# Interface mutations in an antibody Fv against a bacterial toxin-antitoxin protein

The target is the bacterial cytotoxic translational repressor of a toxin-antitoxin stability system.

Target sequence: MKWIIETTKKAGKQLNKLPESARLAYFTLAKEMELYGPYRTNWQHYGKLKNSDDCYHCHIVSGKPTYVVCWEIQDKKLKILEVYYVGTHENVPY

Starting Fv, numbered sequentially along each chain: VH: QVQLVQSGAEVKKPGESVKVSCKASGYTFTSYAMHWVRQAPGQGLEWMGWILADNGDTQYNEKFKGRVTITADKSTSTAYMELSSLRSEDTAVYYCARHNKTDGYWGQGTTVTVSS VL: DIQMTQSPSSLSASVGDRVTITCKASQNIFLNLAWYQQKPGKAPKLLISSASSLQSGVPSRFSGSGSGTDFTLTISSLQPEDFATYFCQQLMGSPLTFGQGTKVEIK

Co-folded model of the target and the binder:
Amino acid sequence: MKWIIETTKKAGKQLNKLPESARLAYFTLAKEMELYGPYRTNWQHYGKLKNSDDCYHCHIVSGKPTYVVCWEIQDKKLKILEVYYVGTHENVPY
Amino acid sequence: QVQLVQSGAEVKKPGESVKVSCKASGYTFTSYAMHWVRQAPGQGLEWMGWILADNGDTQYNEKFKGRVTITADKSTSTAYMELSSLRSEDTAVYYCARHNKTDGYWGQGTTVTVSS
Amino acid sequence: DIQMTQSPSSLSASVGDRVTITCKASQNIFLNLAWYQQKPGKAPKLLISSASSLQSGVPSRFSGSGSGTDFTLTISSLQPEDFATYFCQQLMGSPLTFGQGTKVEIK
């Protein structure tokens, strides 16, 4: 059973503003999470965010700027997660 | 430069436990998962699990679930793998590794020999 | 689980030969494939990440190609120091899995 990848309205708008390379990297990450879940140790700087129960992040494009994706596991039994940030490292919500 | 330095070789008897350490240096220990992989003599590589040292999250290969415990100490930048109820087929070299899409750093390996 | 089928299991070749090793994943892993070299008594050494990205310090005679399920490691001109066992590894999903290895022997 595949994971359901939800996107907040804010993250959806952020996706529309990404340069092409970052947008393609995001969709690769999202497809991997859909197929194999939220634990993406294969992505750079994958980790759990401090002071969170189930919020995670990784870097999808390294450079200047570095692009970051943040997601929250909503329901492990139903396999639902939500992407709530896609943008530069400078503007991360954490 | 990234370095992963493991504890020395161990000789154990069936039914005992072994705890192998892996001290990391040259990077932010909490920013990357640490994986454990073993290799029995003359055989291929077998993934055992990973830990995120920041919060202690782990994932284990189900073949070892119940016998393997992976832990980390942030203050010393050291990961540990403990394998319990040892059997002769657990004789192998045990590696820690930090690997992702772009990088692959491995410890030197720790030989664990299980014999009666 | 994602199975990695590596072939051949062994080969013998002469210095200067072109050597090709293949790895097939049982499911789509995109570019989540690494190639390792292992010499006796040593830890694996990463040669190629993300299917085709050559690691720093690895000779340019090594190259990787492929995506999805079919991947190839190529040594364009085999050297005596290339005697080793080569493994592929998928990093797409747990359990992380390795090919069974290819032992390369120099004639």
């Amino acid at each position: 059973m595949k994971w359901i990848i939800e996107t907040t309205k804010k993250a959806g708008k952020q996706l529309n503003k990404l340069p092409e390379s970052a947008r393609l990297a995001y969709f690769t990450l999202a497809k991997e999470m859909e197929l194999y879940g939220p634990y993406r140790t294969n992505w750079q700087h994958y980790g759990k965010l401090k002071n969170s129960d189930d919020c995670y992040h990784c870097h999808i494009v390294s450079g200047k700027p570095t692009y970051v994706v943040c997601w929250e596991i909503q329901d492990k039994k139903l396999k639902i997660l939500e992407v709530y940030y896609v943008g530069t490292h400078e503007n991360v919500p954490y | 430069q990234v370095q992963l330095v493991q504890s020395g070789a161990e000789v154990k008897k069936p039914g005992e436990s072994v705890k192998v350490s892996c001290k990391a240096s040259g990077y932010t220990f909490t920013s990357y998962a640490m994986h454990w992989v073993r290799q029995a003599p003359g055989q291929g590589l077998e993934w055992m699990g990973w830990i995120l040292a920041d919060n202690g999250d782990t994932q284990y290969n189900e073949k070892f679930k119940g016998r393997v415990t992976i832990t980390a100490d942030k203050s010393t930048s050291t990961a540990y793998m403990e394998l319990s109820s040892l059997r002769s087929e657990d004789t192998a070299v045990y590696y820690c590794a930090r690997h992702n899409k772009t990088d692959g750093y491995w410890g030197q390996g720790t030989t664990v020999t299980v014999s009666s | 689980d994602i199975q990695m089928t590596q072939s051949p299991s062994s080969l013998s070749a002469s210095v200067g030969d072109r050597v090709t090793i293949t790895c097939k994943a049982s499911q789509n892993i995109f570019l989540n494939l690494a190639w390792y070299q292992q010499k006796p008594g040593k830890a694996p050494k990463l040669l190629i990440s993300s299917a085709s990205s050559l690691q720093s310090g690895v000779p340019s005679r090594f190259s990787g190609s492929g995506s999805g399920t079919d991947f190839t490691l190529t040594i364009s001109s085999l050297q005596p120091e290339d005697f080793a066992t080569y493994f592929c590894q998928q990093l797409m999903g747990s359990p992380l899995t390795f090919g069974q290895g290819t032992k390369v022997e120099i004639k």

All structures and binding effects here come from computation, and none has been measured.

## The loops facing target Glu32 and Thr41 to Lys50

Heavy Ala33→Asn + heavy Lys101→Gln + light Asn32→Arg is expected to reduce affinity sharply. In the starting Fv, heavy Lys101 in CDR-H3 forms a salt bridge with target Glu32, while light Asn32 in CDR-L1 hydrogen-bonds to target Glu32 and Asn42. Heavy Ala33 rests against target Thr41. The candidate cannot be placed reliably on the target, perhaps because this polar network is disrupted, and the starting Fv remains the parent.

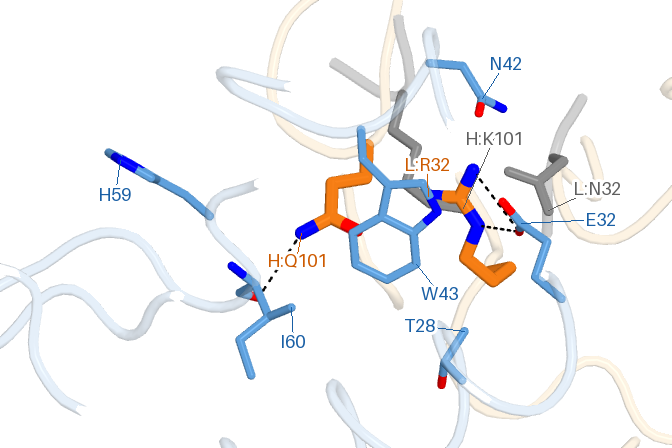
Heavy Lys101→Gln + light Asn32→Arg near target Glu32, Asn42 and Trp43, with old side chains gray, new ones orange and target residues blue. Only one of the repeated predictions is pictured each time, with dashes for its possible hydrogen bonds; some don't hold up in repeat predictions, and the text doesn't count them.

Heavy Leu52→Gln + heavy Asp54→Asn + heavy Asp103→Ile also scores far below the parent. Heavy Leu52 in CDR-H2 lies against target Tyr46 and Gly47, whereas the aspartates only graze the target, heavy Asp54 at Lys48 and Lys50 and heavy Asp103 at Gln44. Losing nonpolar packing and negative charge may both matter, but the new binding geometry is too uncertain to tell.

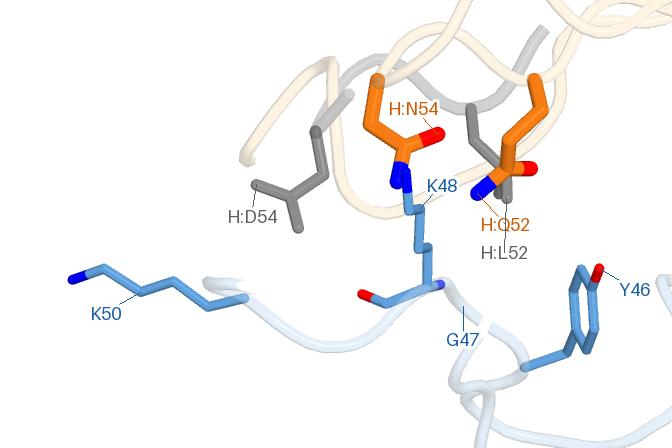
Heavy Leu52→Gln + heavy Asp54→Asn beside target Tyr46, Gly47, Lys48 and Lys50.

Heavy Asn55→Ser is expected to enhance affinity and is carried forward. Either residue at this CDR-H2 position touches target Lys48, but the smaller serine may leave that lysine room to reach heavy Asp57, with which it now forms a salt bridge. Heavy Tyr32 also gains contact with target His45.

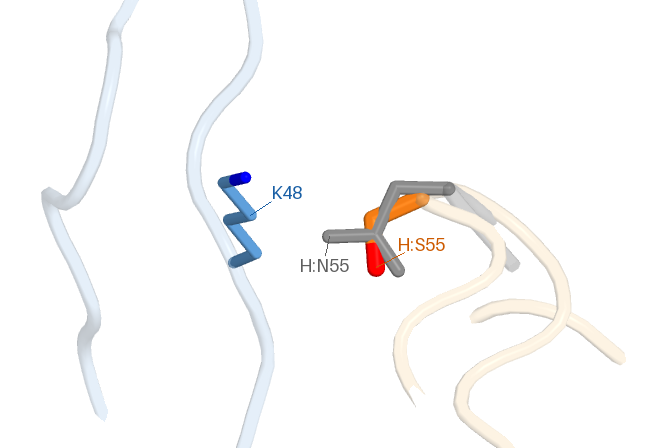
Heavy Asn55→Ser next to target Lys48.

## Around target Asn42 and Gln44

With heavy Asp103→Asn, predicted binding is much weaker. In the current parent this CDR-H3 aspartate hydrogen-bonds to target Gln44, while asparagine makes no lasting contact. The side chains are similar in size, which suggests that the carboxylate itself matters.

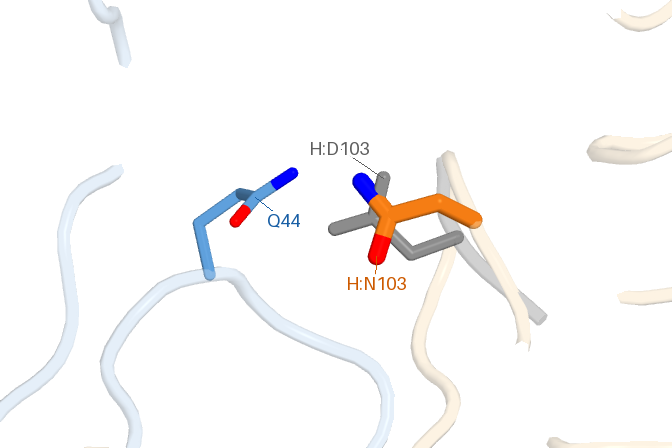
Heavy Asp103→Asn near target Gln44.

Light Asn32→Phe is computed to be strongly unfavorable. A phenyl ring cannot reproduce the amide's hydrogen bonds to target Glu32 and Asn42, and it may crowd this polar site. No dependable model of the complex emerges.

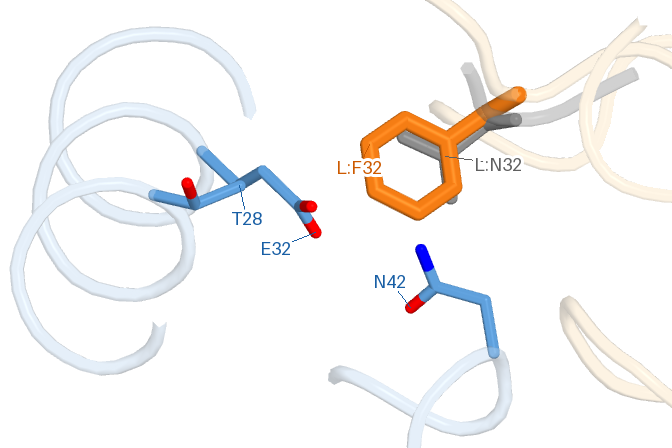
Light Asn32→Phe with target Thr28, Glu32 and Asn42.

The light Leu91→Ile candidate is expected to be a stronger binder and becomes the parent. This CDR-L3 residue keeps its backbone hydrogen bond to target Asn42 and now also nestles against it, possibly because isoleucine branches closer to the backbone. Elsewhere, heavy Gln59 comes to rest on target Tyr39.

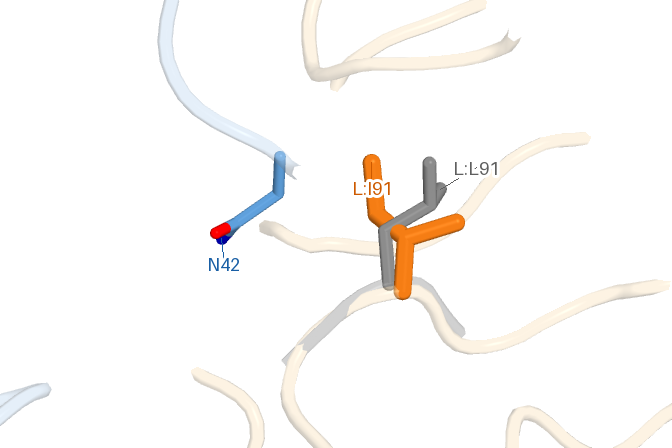
Light Leu91→Ile beside target Asn42.

## CDR-H2 and the first loop of each chain

Heavy Leu52→Asn + light Gln27→Lys + light Asn28→Leu scores below the parent. Heavy Asn52 gives up the leucine's packing on target Tyr46 and Gly47. Light Lys27 still lies against target Tyr36, but neither mutated light position hydrogen-bonds to it any longer. Heavy-chain contacts with target Tyr39, Gln44 and Tyr56 are lost too, so the cost may be spread across the interface.

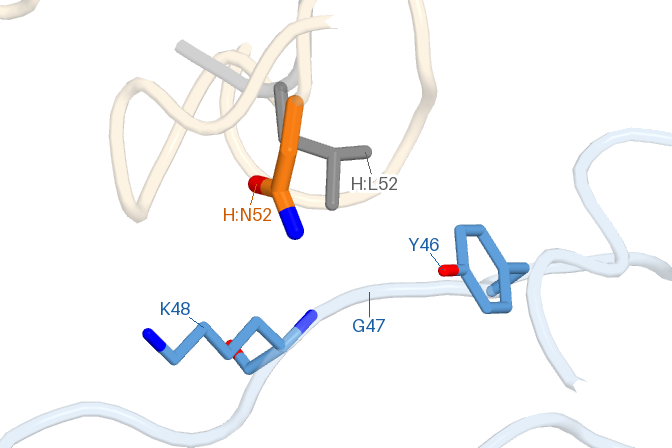
Heavy Leu52→Asn near target Tyr46, Gly47 and Lys48.

Predicted binding is far weaker for heavy Ala33→Leu + heavy Gln59→Ser + light Asn32→Ser. In the parent, the heavy residues meet target Thr41 and Tyr39, respectively. Leucine may be too bulky beside target Thr41, and light Ser32 too short to link target Glu32 and Asn42. Without a trustworthy pose, these explanations remain tentative.

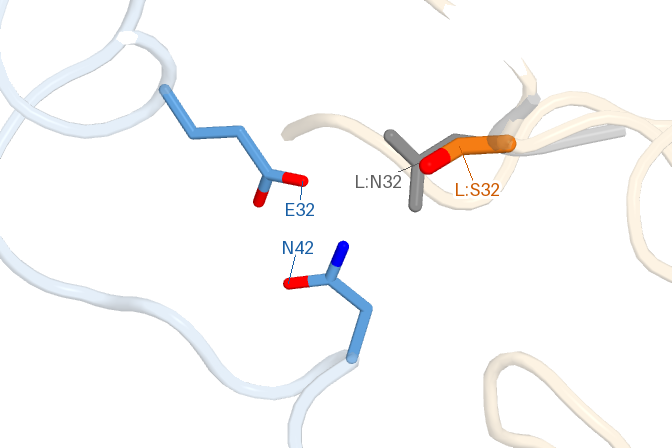
Light Asn32→Ser with target Glu32 and Asn42.

## CDR-H3 and the surrounding loops

Heavy Asp103→Tyr is expected to reduce affinity greatly. The aspartate only brushes target Gln44 in this parent, and tyrosine finds no stable partner, so direct contacts do not explain the size of the loss. Every replacement tried here removes the charge and fares badly, suggesting that aspartate may support the loop's shape.

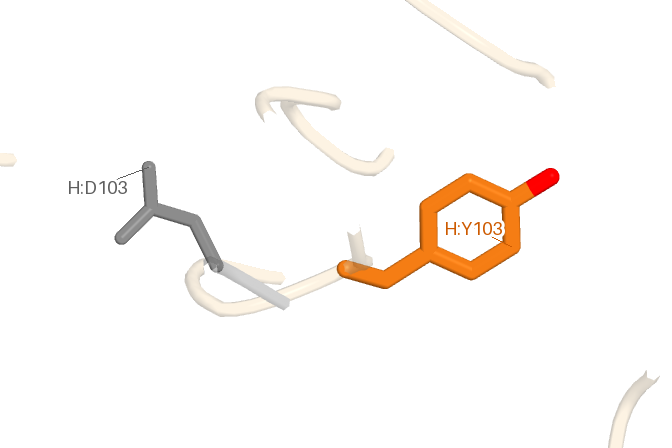
Heavy Asp103→Tyr, with the parent overlaid on the new pose and no target residue near enough to draw.

Heavy Asn100→Ile is computed to be favorable and is kept. Contact with target Asn42 persists, while a hydrogen bond to target Gln44 gives way to packing. Heavy Ser31 also reaches target His45. A hydrogen bond that competes with water can be worth little, so a close nonpolar fit may serve better here.

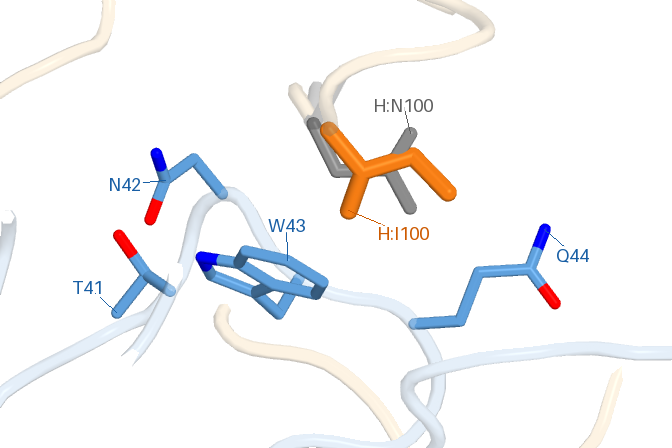
Heavy Asn100→Ile against target Thr41, Asn42, Trp43 and Gln44.

Heavy Ser31→Tyr + heavy His99→Val + light Phe30→Leu scores above the parent and replaces it. Heavy Tyr31 in CDR-H1 keeps the contact with target His45, perhaps over a broader surface. Heavy Val99, like the histidine, only skims target Thr41 and Asn42. Light Leu30 stays on target Lys31 but leaves Glu32. Light Met92 gains packing on target Leu35, while light Gln27 and Asn28 lose their hydrogen bonds to target Tyr36. The gain cannot be assigned to any one mutation.

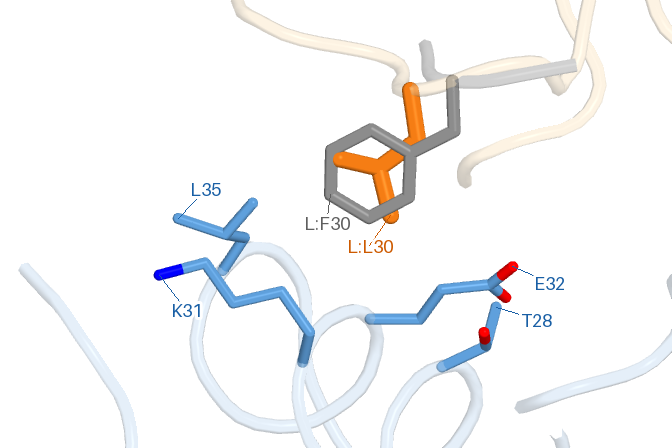
Light Phe30→Leu beside target Thr28, Lys31, Glu32 and Leu35.

Light Ile91→Asn is expected to give a weaker binder. Asparagine retains the backbone hydrogen bond and packing with target Asn42, so local contacts do not account for the decline. The salt bridge from heavy Asp57 to target Lys48 disappears, and burying a polar amide may carry a further cost.

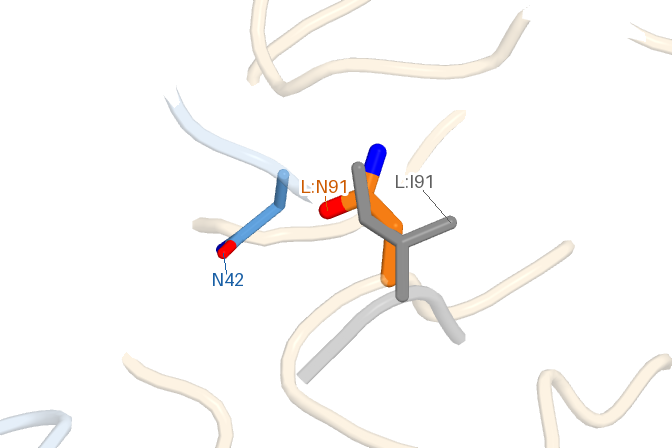
Light Ile91→Asn next to target Asn42.

Heavy Tyr31→Asn leaves predicted binding about the same, and the parent keeps tyrosine. Asparagine still sits against target His45 and adds a hydrogen bond to it, which may offset the loss of the ring.

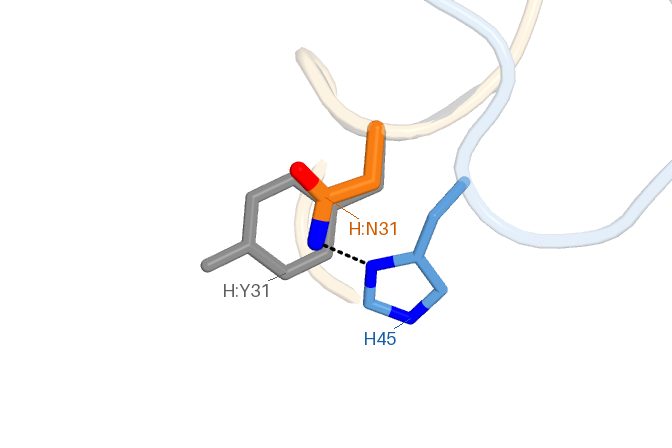
Heavy Tyr31→Asn beside target His45.

Heavy Ser55→Gly + heavy Asp57→Glu + heavy Ile100→Asn is computed to be unfavorable. Glycine loses the serine's contact with target Lys48, and the longer glutamate hydrogen-bonds to target Tyr56 instead of pairing with that lysine. Heavy Asn100 touches target Asn42 but not Gln44. Light Gln27 regains its hold on target Tyr36, apparently without compensating for these losses.

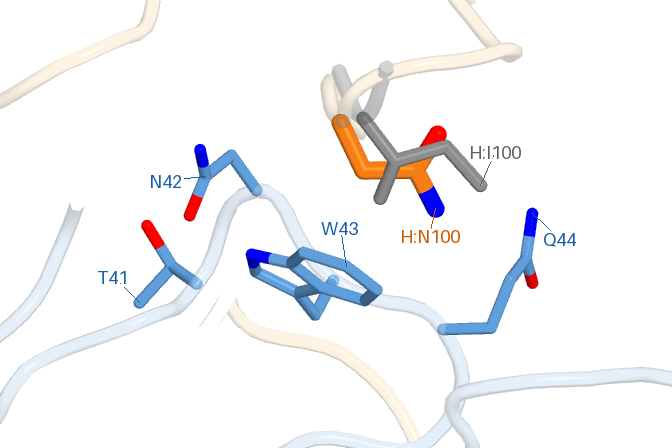
Heavy Ile100→Asn with target Thr41, Asn42, Trp43 and Gln44.

Heavy Val99→Met + heavy Gly104→Ala + light Ile91→Leu scores about level with the parent and is not adopted. Heavy residue 99 remains at the fringe of target Thr41 and Asn42, and heavy residue 104 has no consistent contact either way. Light Leu91 keeps its backbone hydrogen bond, but it and heavy Lys101 stop packing against target Asn42. Given the earlier advantage of isoleucine, the heavy mutations may compensate, though the contacts do not show how.

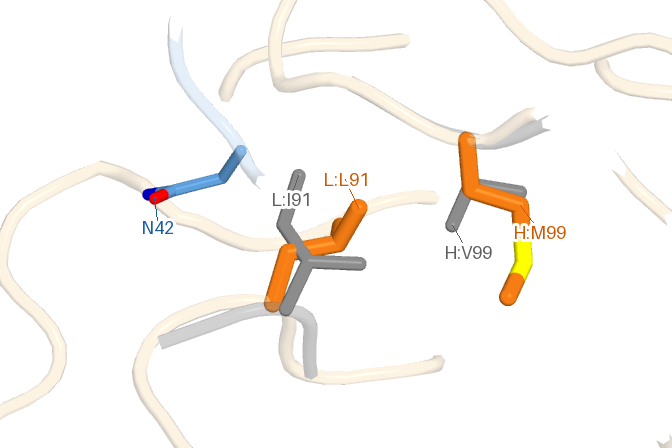
Light Ile91→Leu + heavy Val99→Met around target Asn42.

## CDR-L1 and the target helix

Light Asn28→Val is expected to have little effect on affinity, so the parent stands. Asparagine rests on target Leu35, whereas valine scarcely reaches it, suggesting that this contact contributes little.

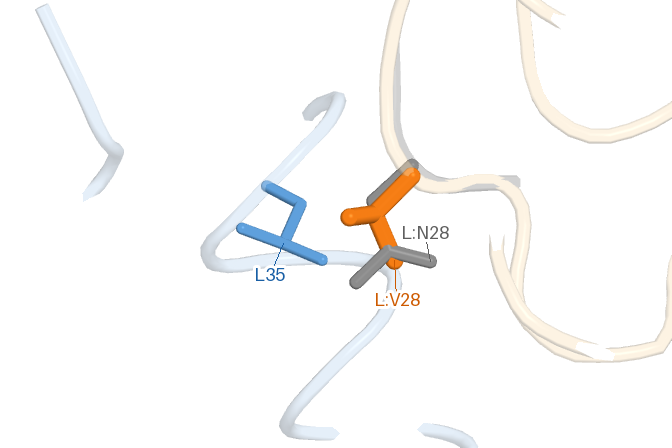
Light Asn28→Val near target Leu35.

For light Asn32→Tyr, predicted binding is weaker. Tyrosine hydrogen-bonds to target Glu32 but no longer to Asn42, and heavy Lys101 loses its salt bridge to that glutamate. Light-chain packing on target Lys31 and Leu35 is also reduced, although contacts with Tyr36 return. The ring probably disturbs the polar network, and its hydroxyl may explain why the penalty is milder than that of phenylalanine in an earlier parent.

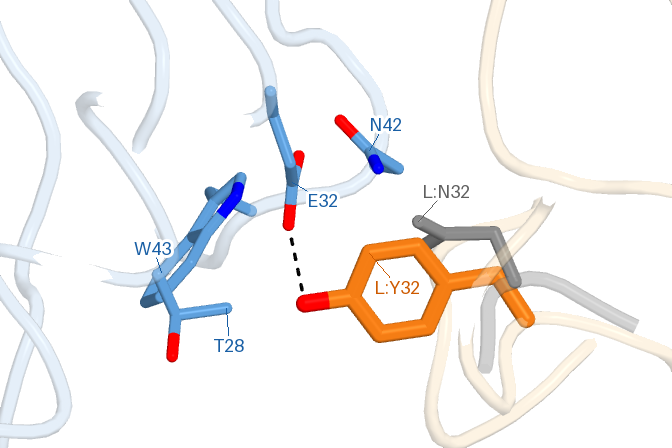
Light Asn32→Tyr among target Thr28, Glu32, Asn42 and Trp43.

## The whole interface

The best design carries heavy Ser31→Tyr + heavy Asn55→Ser + heavy His99→Val + heavy Asn100→Ile + light Phe30→Leu + light Leu91→Ile. It is expected to be a much stronger binder than the starting Fv, and its interface is modelled with confidence.

Final sequence: VH: QVQLVQSGAEVKKPGESVKVSCKASGYTFTYYAMHWVRQAPGQGLEWMGWILADSGDTQYNEKFKGRVTITADKSTSTAYMELSSLRSEDTAVYYCARVIKTDGYWGQGTTVTVSS VL: DIQMTQSPSSLSASVGDRVTITCKASQNILLNLAWYQQKPGKAPKLLISSASSLQSGVPSRFSGSGSGTDFTLTISSLQPEDFATYFCQQIMGSPLTFGQGTKVEIK

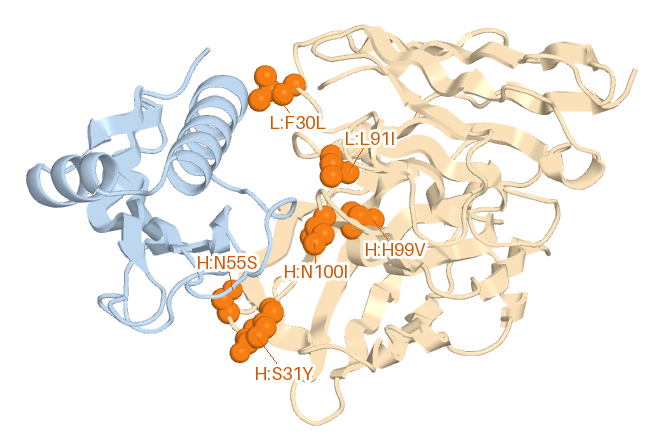
The final complex, with the target pale blue, the binder pale orange and side chains that differ from the start as orange spheres.

The predictions favor a polar core on target Glu32 and Asn42. Heavy Lys101 supplies a positive charge for the glutamate and a backbone hydrogen bond to the asparagine, while the compact amide of light Asn32 links both. Branched nonpolar side chains suit the surroundings, with light Ile91 on target Asn42 and heavy Ile100 on target Asn42 and Gln44. Light Met92 against the target helix and heavy Trp50 on target Thr41 add packing, though neither is tested by mutation.

At target Lys48 and Lys50, the favored arrangement is a small heavy Ser55 flanked by acidic heavy Asp54 and Asp57. Heavy positions 31 and 99 and light position 28 appear more tolerant.

The predictions argue against aromatic rings at light 32, a polar amide at light 91 and replacement of heavy Asp103, despite its slight contact with the target. Enlarging heavy Ala33 or making heavy Leu52 polar also looks risky, although that evidence comes only from combined mutations.